A minibinder against the fibronectin type-III domain of human SNED1

The binder covers a surface made mostly of beta strands on a fibronectin type-III domain of human Sushi, nidogen and EGF-like domain-containing protein 1 (SNED1). Aromatic and aliphatic side chains lie exposed there, alongside polar and charged ones. All structures and outcomes described here are predictions, and none rests on a binding measurement.

Target sequence: PPTALKMERVEESGVSISWNPPNGPAARQMLDGYAVTYVSSDGSYRRTDFVDRTRSSHQLQALAAGRAYNISVFSVKRNSNNKNDISRPAVLLARTRPR

Starting binder, 85 residues: HSLTPSELHRVKESFAEIGREFASSEKRAGAKSLSRRAVRRLRRLFERARRRLIRQYGVDDARSKRRIDAAADIALQLAKWFAAQ

In silico complex, binder last:
């Protein structure tokens, strides 16, 4: 799973997050990217963004102001059958700034 | 036509949305995880979406179709995770 998931910046309509890439050359070689899911606390808004393997940060945009979001970041890895598996997620609760 | 990175991103998001809504519906009905029958139903929804996305983006090459199939597989794994929460 991604490690050190943290908020870098919080705004009215967005949240910037970062994490550490996988340790070691074998883990980096097997990495195909990340899935970032975010769900408003009332469950009314749900979205998944996919982030390229070369990145370790992502900006969540177009969020409602003053709203809490449960954020999960999954690593997407290639397994021995040349198919993709997802990791257990790193999770974070974030709240956008009020208007 | 081969999928662009932007189109592939949208394909991945489409499958993820379908899987997430399916898992949410199963949880509201009391499921603690996706049963084998539920997984089969979700795979049929993904197959319909696959055909629609291929048509929508005009995909005609095997590599792009494999990328679409991989996207559906990732979305299935995400749906299983969501349903178990």
């Amino acid at each position: 799973p991604p490690t050190a998931l943290k908020m870098e910046r919080v705004e009215e309509s967005g949240v910037s997050i970062s994490w550490n890439p996988p340790n070691g050359p074998a883990a980096r070689q097997m990495l195909d990217g990340y899935a970032v899911t975010y769900v408003s606390s009332d469950g009314s808004y749900r979205r998944t963004d996919f982030v390229d393997r070369t990145r370790s940060s992502h900006q969540l945009q177009a969020l409602a102001a003053g709203r809490a979001y449960n954020i999960s970041v999954f690593s997407v890895k290639r397994n021995s059958n040349n198919k993709n598996d997802i990791s257990r997620p790193a999770v974070l609760l974030a709240r956008t700034r009020p208007r | 036509h081969s999928l662009t990175p932007s189109e592939l991103h949208r394909v991945k998001e489409s499958f993820a949305e379908i899987g997430r809504e399916f898992a949410s519906s199963e949880k509201r009905a009391g499921a603690k995880s996706l049963s084998r029958r539920a997984v089969r139903r979700l795979r049929r929804l993904f197959e319909r979406a696959r055909r629609r996305l291929i048509r929508q983006y005009g995909v005609d090459d095997a590599r792009s179709k494999r990328r679409i199939d991989a996207a559906a597989d990732i979305a299935l794994q995400l749906a299983k995770w969501f349903a178990a929460q």

Helix 1 of the binder runs along the target strand from Arg46 to Phe50, while helix 3 lies over the target's Phe74, Val76 and Ile86. Each mutant is made from and compared with the reference, the best design so far, which is initially the starting binder.

1. Glu13 to Gln, in helix 1, gives a predicted gain. The glutamate forms a salt bridge with target Arg47 but also sits near the negative Asp49. Glutamine instead hydrogen-bonds to the backbone of target Thr48. That bond and the relief of repulsion probably outweigh losing the salt bridge and the bond from binder Ser24 to target Arg46. This mutant becomes the reference.

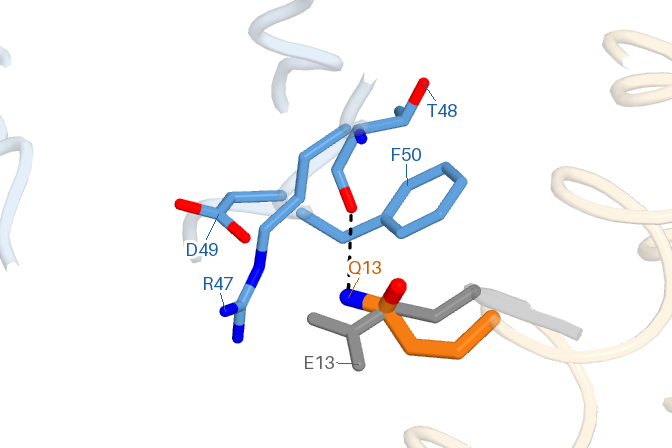
Glu13 to Gln beside target Arg47, Thr48, Asp49 and Phe50, with the old side chain gray, the new one orange and target residues blue. Each close-up shows one of several predicted models, with close polar atoms joined by dashes; the discussion ignores those that don't recur across predictions.

2. Phe82 to Thr, in helix 3, brings a predicted loss. The ring touches target Thr37 in the starting design but has no steady partner in the reference, and threonine only grazes target Arg46. These contacts do little to explain the loss.

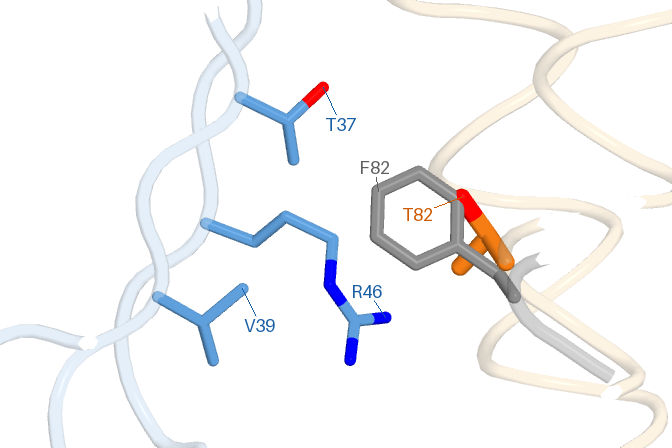
Phe82 to Thr, with target Thr37, Val39 and Arg46.

3. With Phe82 to Gln, the predicted loss is large. The binder can no longer be placed reliably on the target, leaving no new contacts to read. Since threonine and glutamine are both polar, the hydrophobic ring may contribute more than its contacts suggest.

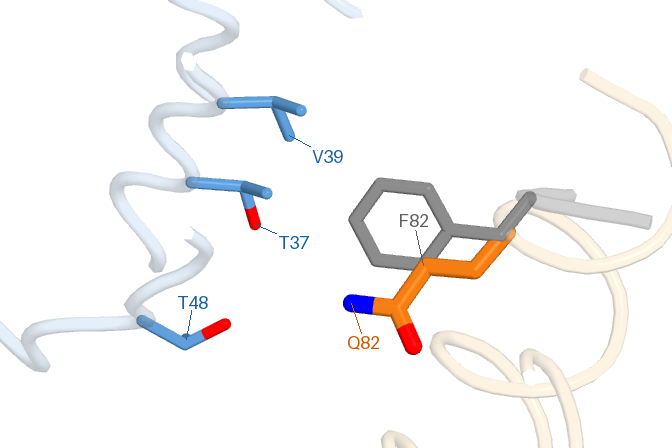
Phe82 to Gln, with target Thr37, Val39 and Thr48.

4. His9 to Leu, in helix 1, leaves the prediction about level. Either side chain rests against target Phe50, so this contact apparently does not need the imidazole. Binder Ser24 regains its hydrogen bond to target Arg46 without evident benefit, and the reference keeps His9.

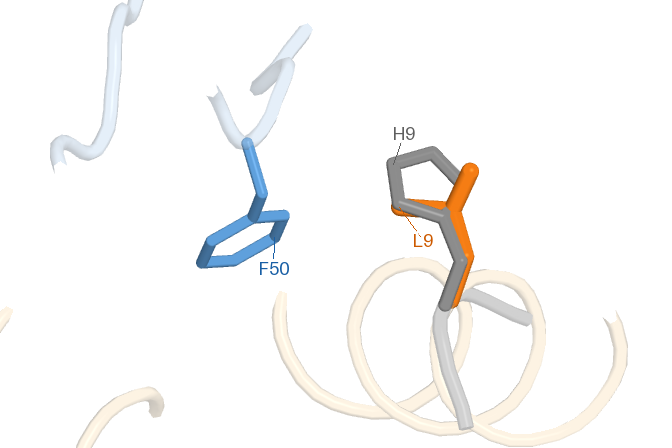
His9 to Leu beside target Phe50.

5. Ala16 to Met and Leu78 to Met together cause a large predicted loss. In the reference, Ala16 of helix 1 meets target Phe50, and Leu78 of helix 3 sits among target Ala35, Phe74 and Ile86. The mutant has no dependable placement. Longer side chains may crowd the interface, though the effects of the edits cannot be separated.

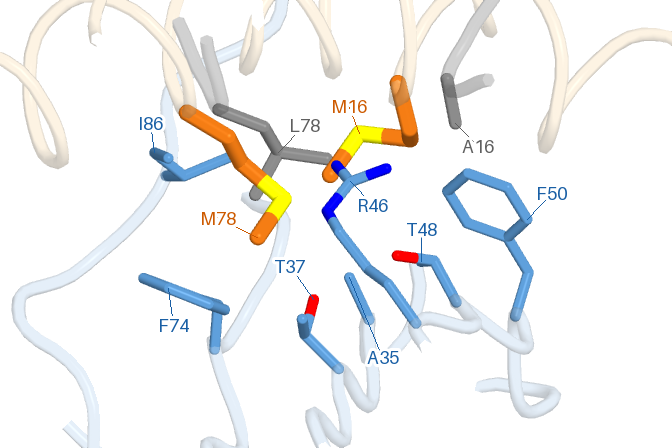
Ala16 to Met and Leu78 to Met, with target residues including Ala35, Phe50, Phe74 and Ile86.

6. Arg20 to Val with Leu78 to Asp also produces a large predicted loss. Arg20, in helix 1, lies against target Arg46 and Arg47 despite their shared charge, and hydrogen-bonds to Thr48. How the mutant docks is uncertain. Burying a carboxylate in the leucine's hydrophobic site should be costly, but valine also lacks a hydrogen-bonding side chain, and either could matter.

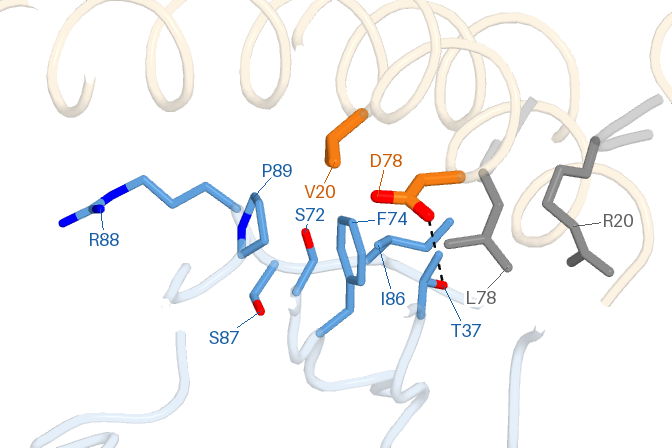
Arg20 to Val and Leu78 to Asp, with target residues including Thr37, Phe74, Ile86 and Pro89.

7. Arg66 to Leu and Asp73 to Leu, both in helix 3, come out as a large predicted loss. In the reference, Arg66 has no steady target partner and Asp73 only brushes target Lys83 and Asn84. Such sparse contacts do not explain why the modelled complex becomes unreliable.

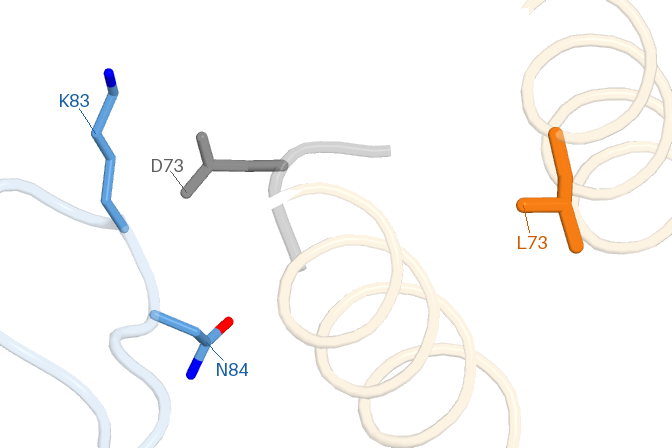
Asp73 to Leu near target Lys83 and Asn84, with the mutant laid onto the reference pose.

8. Gln77 to Trp, in helix 3, leads to a large predicted loss. Glutamine hydrogen-bonds to the backbone of target Asn84 and Ile86 and lies against Asp85 and Ile86. With tryptophan, no convincing arrangement emerges. The bulky indole presumably cannot reproduce the way an amide pairs with a strand's backbone.

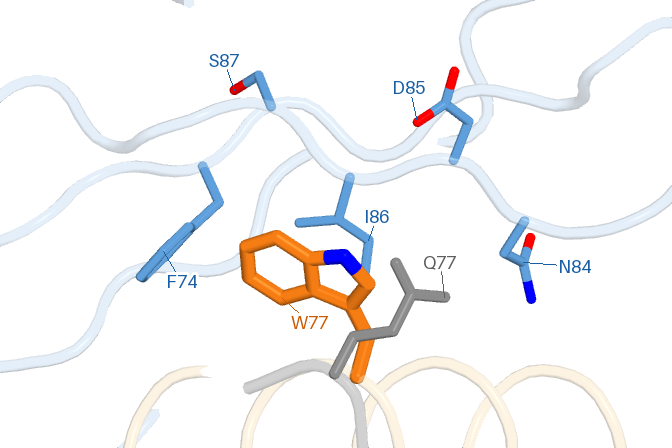
Gln77 to Trp, with target Phe74 and Asn84 through Ser87.

9. His9 to Asn makes essentially no predicted difference. The smaller asparagine only just reaches target Phe50, which histidine leans on. Together with the leucine mutant, this suggests that the contact contributes little. His9 stays.

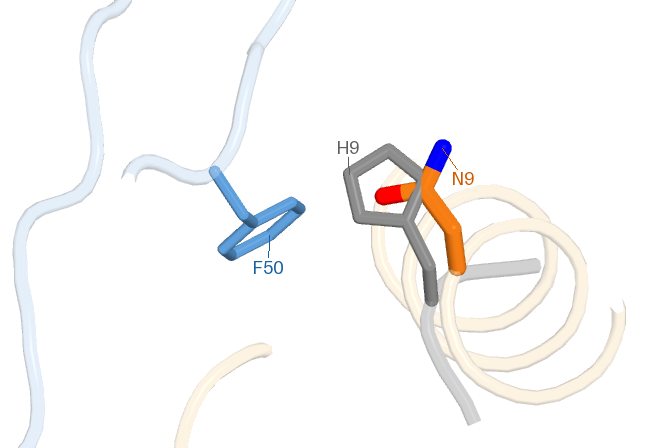
His9 to Asn beside target Phe50.

10. For Ala16 to Phe, the result is a large predicted loss. The alanine methyl sits directly against target Phe50, and with a ring in its place the binder's position becomes uncertain. There is probably little room between helix and strand here, which would also fit the mutant containing Met16.

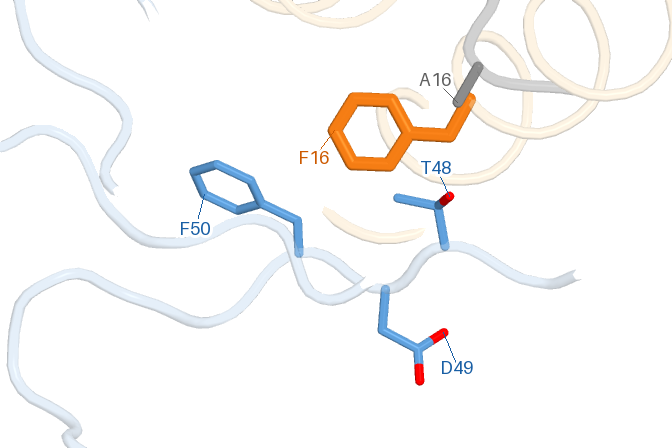
Ala16 to Phe, with target Thr48, Asp49 and Phe50.

11. Ala23 to Val in helix 1, with Ile74 to Thr in helix 3, yields a predicted gain. Neither residue at binder position 23 makes a steady contact here. Ile74 touches target Val76 and Asn84; threonine keeps the Val76 contact and hydrogen-bonds to Asn84, a plausible match for a partly polar site. Binder Asp73 also settles against target Lys83, and binder Phe82 against target Phe74. The gain belongs to the pair, and both edits enter the reference.

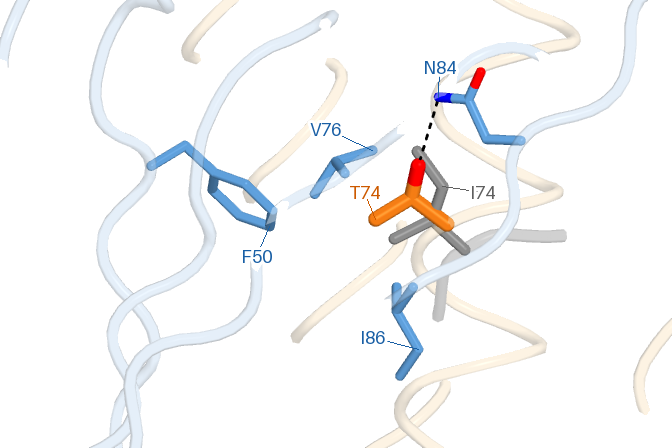
Ile74 to Thr, with target Phe50, Val76, Asn84 and Ile86.

12. Lys12 to Met, in helix 1, incurs a large predicted loss. Lysine lays its chain against target Phe50, whereas the mutant cannot be docked with confidence. Methionine could offer similar nonpolar surface, so the missing positive charge may be what matters.

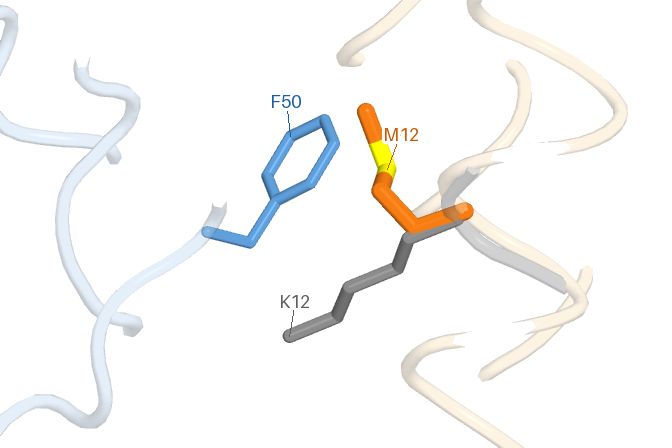
Lys12 to Met near target Phe50, with the mutant superimposed on the reference pose.

13. Lys12 to Trp is a predicted loss. Tryptophan keeps the contact with target Phe50, but binder Ala16 and Leu78 lose theirs, and binder Arg20 comes close to the like charge of target Arg46. The indole seems to reach Phe50 at its neighbours' expense and, like methionine, it carries no charge.

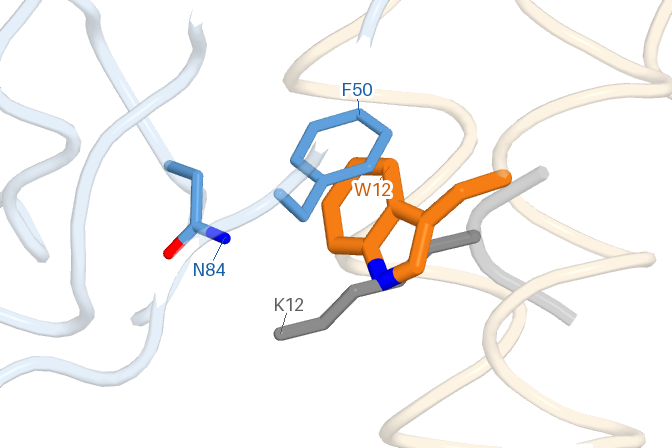
Lys12 to Trp, with target Phe50 and Asn84.

14. Combining Leu78 to Phe with Phe82 to Asp gives a large predicted loss. The new ring at 78 retains target Phe74 and Ile86 but exchanges Ala35 and Phe50 for Thr37 and Thr48. At 82, packing against target Thr37, Arg46 and Phe74 gives way to a salt bridge with Arg46, to which binder Ser24 also hydrogen-bonds. The new polar contacts apparently cannot make up for the altered packing.

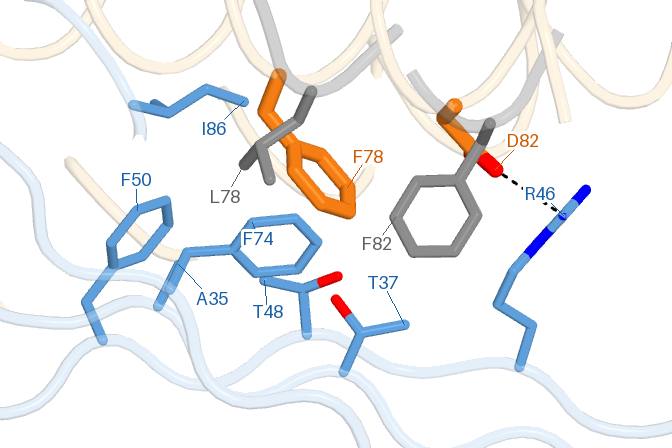
Leu78 to Phe and Phe82 to Asp, with target residues including Thr37, Arg46, Phe50 and Phe74.

15. Thr74 to Leu plus Gln77 to Tyr results in a predicted loss. Leucine touches target Phe50, Val76 and Ile86 but gives up the hydrogen bond to Asn84. Tyrosine adds target Phe74 to glutamine's contact with Ile86. Binder Trp81 and Phe82 pick up target Ser72 and Val39, respectively, while binder Asp73 leaves target Lys83 and binder Leu78 leaves target Ala35 and Phe50. The added bulk may seat helix 3 less well.

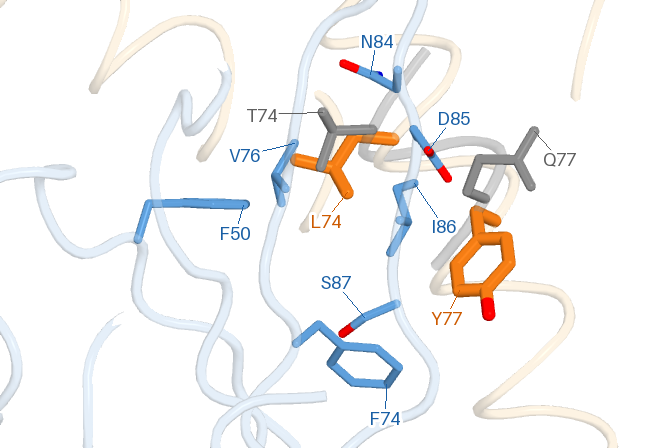
Thr74 to Leu and Gln77 to Tyr, with target residues including Phe50, Phe74, Val76, Asn84 and Ile86.

16. Lys12 to Trp paired with Phe82 to Trp shows a large predicted loss. In the reference, the lysine meets target Phe50 and the phenylalanine meets target Thr37, Arg46 and Phe74; the mutant has no trustworthy placement. Trp12 alone costs less, suggesting that the larger ring at 82 adds harm, at least in this combination.

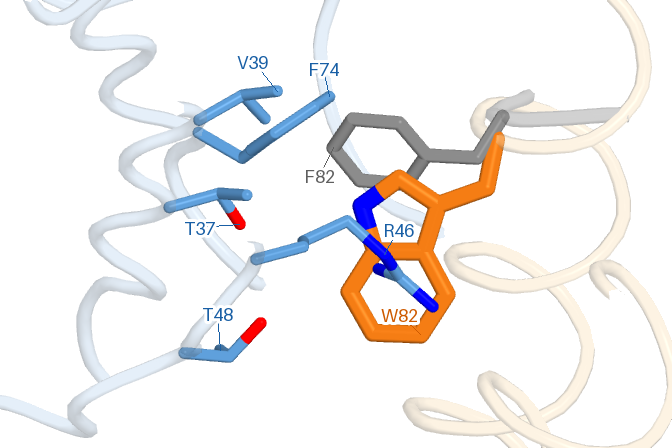
Phe82 to Trp, with the mutant laid onto the reference pose, near target Thr37, Val39, Arg46, Thr48 and Phe74.

17. Arg20 to Asp delivers a large predicted gain. In the reference, the arginine only rests against target Arg46. Aspartate lies against both Arg46 and Arg47 and hydrogen-bonds to the backbone and side chain of target Thr48. A short acid probably suits this basic stretch and lets helix 1 settle: binder Lys12 gains a salt bridge to target Asp32, binder Gln13 a bond to the backbone of target Phe50, and binder Ala16 a contact with target Thr48. Binder Phe82 loses touch with target Arg46. The edit is kept.

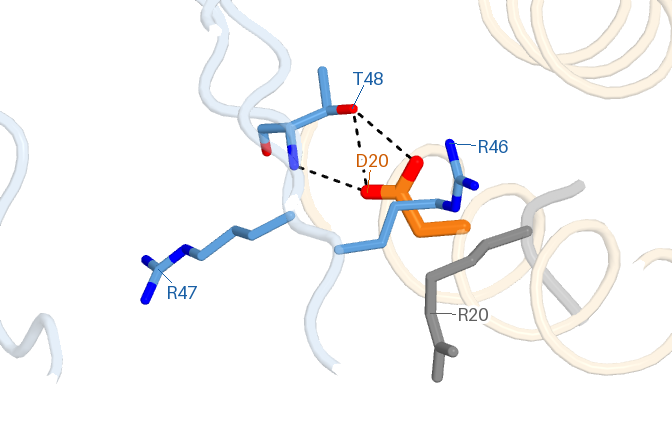
Arg20 to Asp, with target Arg46, Arg47 and Thr48.

The best design is mutant 17, a large predicted gain over the start. It carries Glu13 to Gln, Arg20 to Asp, Ala23 to Val and Ile74 to Thr, and its interface is modelled with confidence.

Final sequence: HSLTPSELHRVKQSFAEIGDEFVSSEKRAGAKSLSRRAVRRLRRLFERARRRLIRQYGVDDARSKRRIDAAADTALQLAKWFAAQ

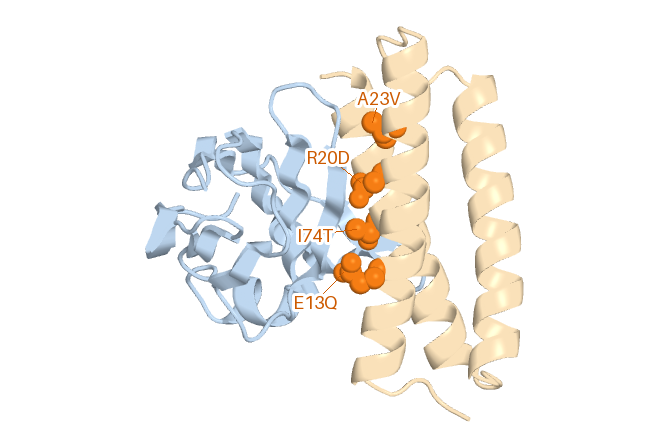
The whole final complex, with the target pale blue, the binder pale orange and side chains that differ from the start as orange spheres.

On helix 1, the predictions favor side chains that complement the target strand's charges and bond to its backbone. That means aspartate at binder position 20, beside target Arg46 and Arg47, and neutral glutamine at 13, where an acid would sit near target Asp49. Around target Phe50, they favor a small alanine at binder position 16 and a lysine at 12 that can also reach target Asp32. Binder position 9 accepts histidine, leucine or asparagine.

On helix 3, they favor Leu78 over the target's hydrophobic patch of Ala35, Phe50, Phe74 and Ile86, with binder Phe82 and the unvaried Trp81 also meeting target Phe74. At the polar edge, binder Gln77 bonds to the target backbone, and binder Thr74, whose gain is shared with Val23, bonds to target Asn84. The predictions argue against extra bulk at binder positions 16 and 77, uncharged replacements at 12 and polar ones at 82. Every mutant that replaces binder Leu78 is also a predicted loss, although each carries a second edit.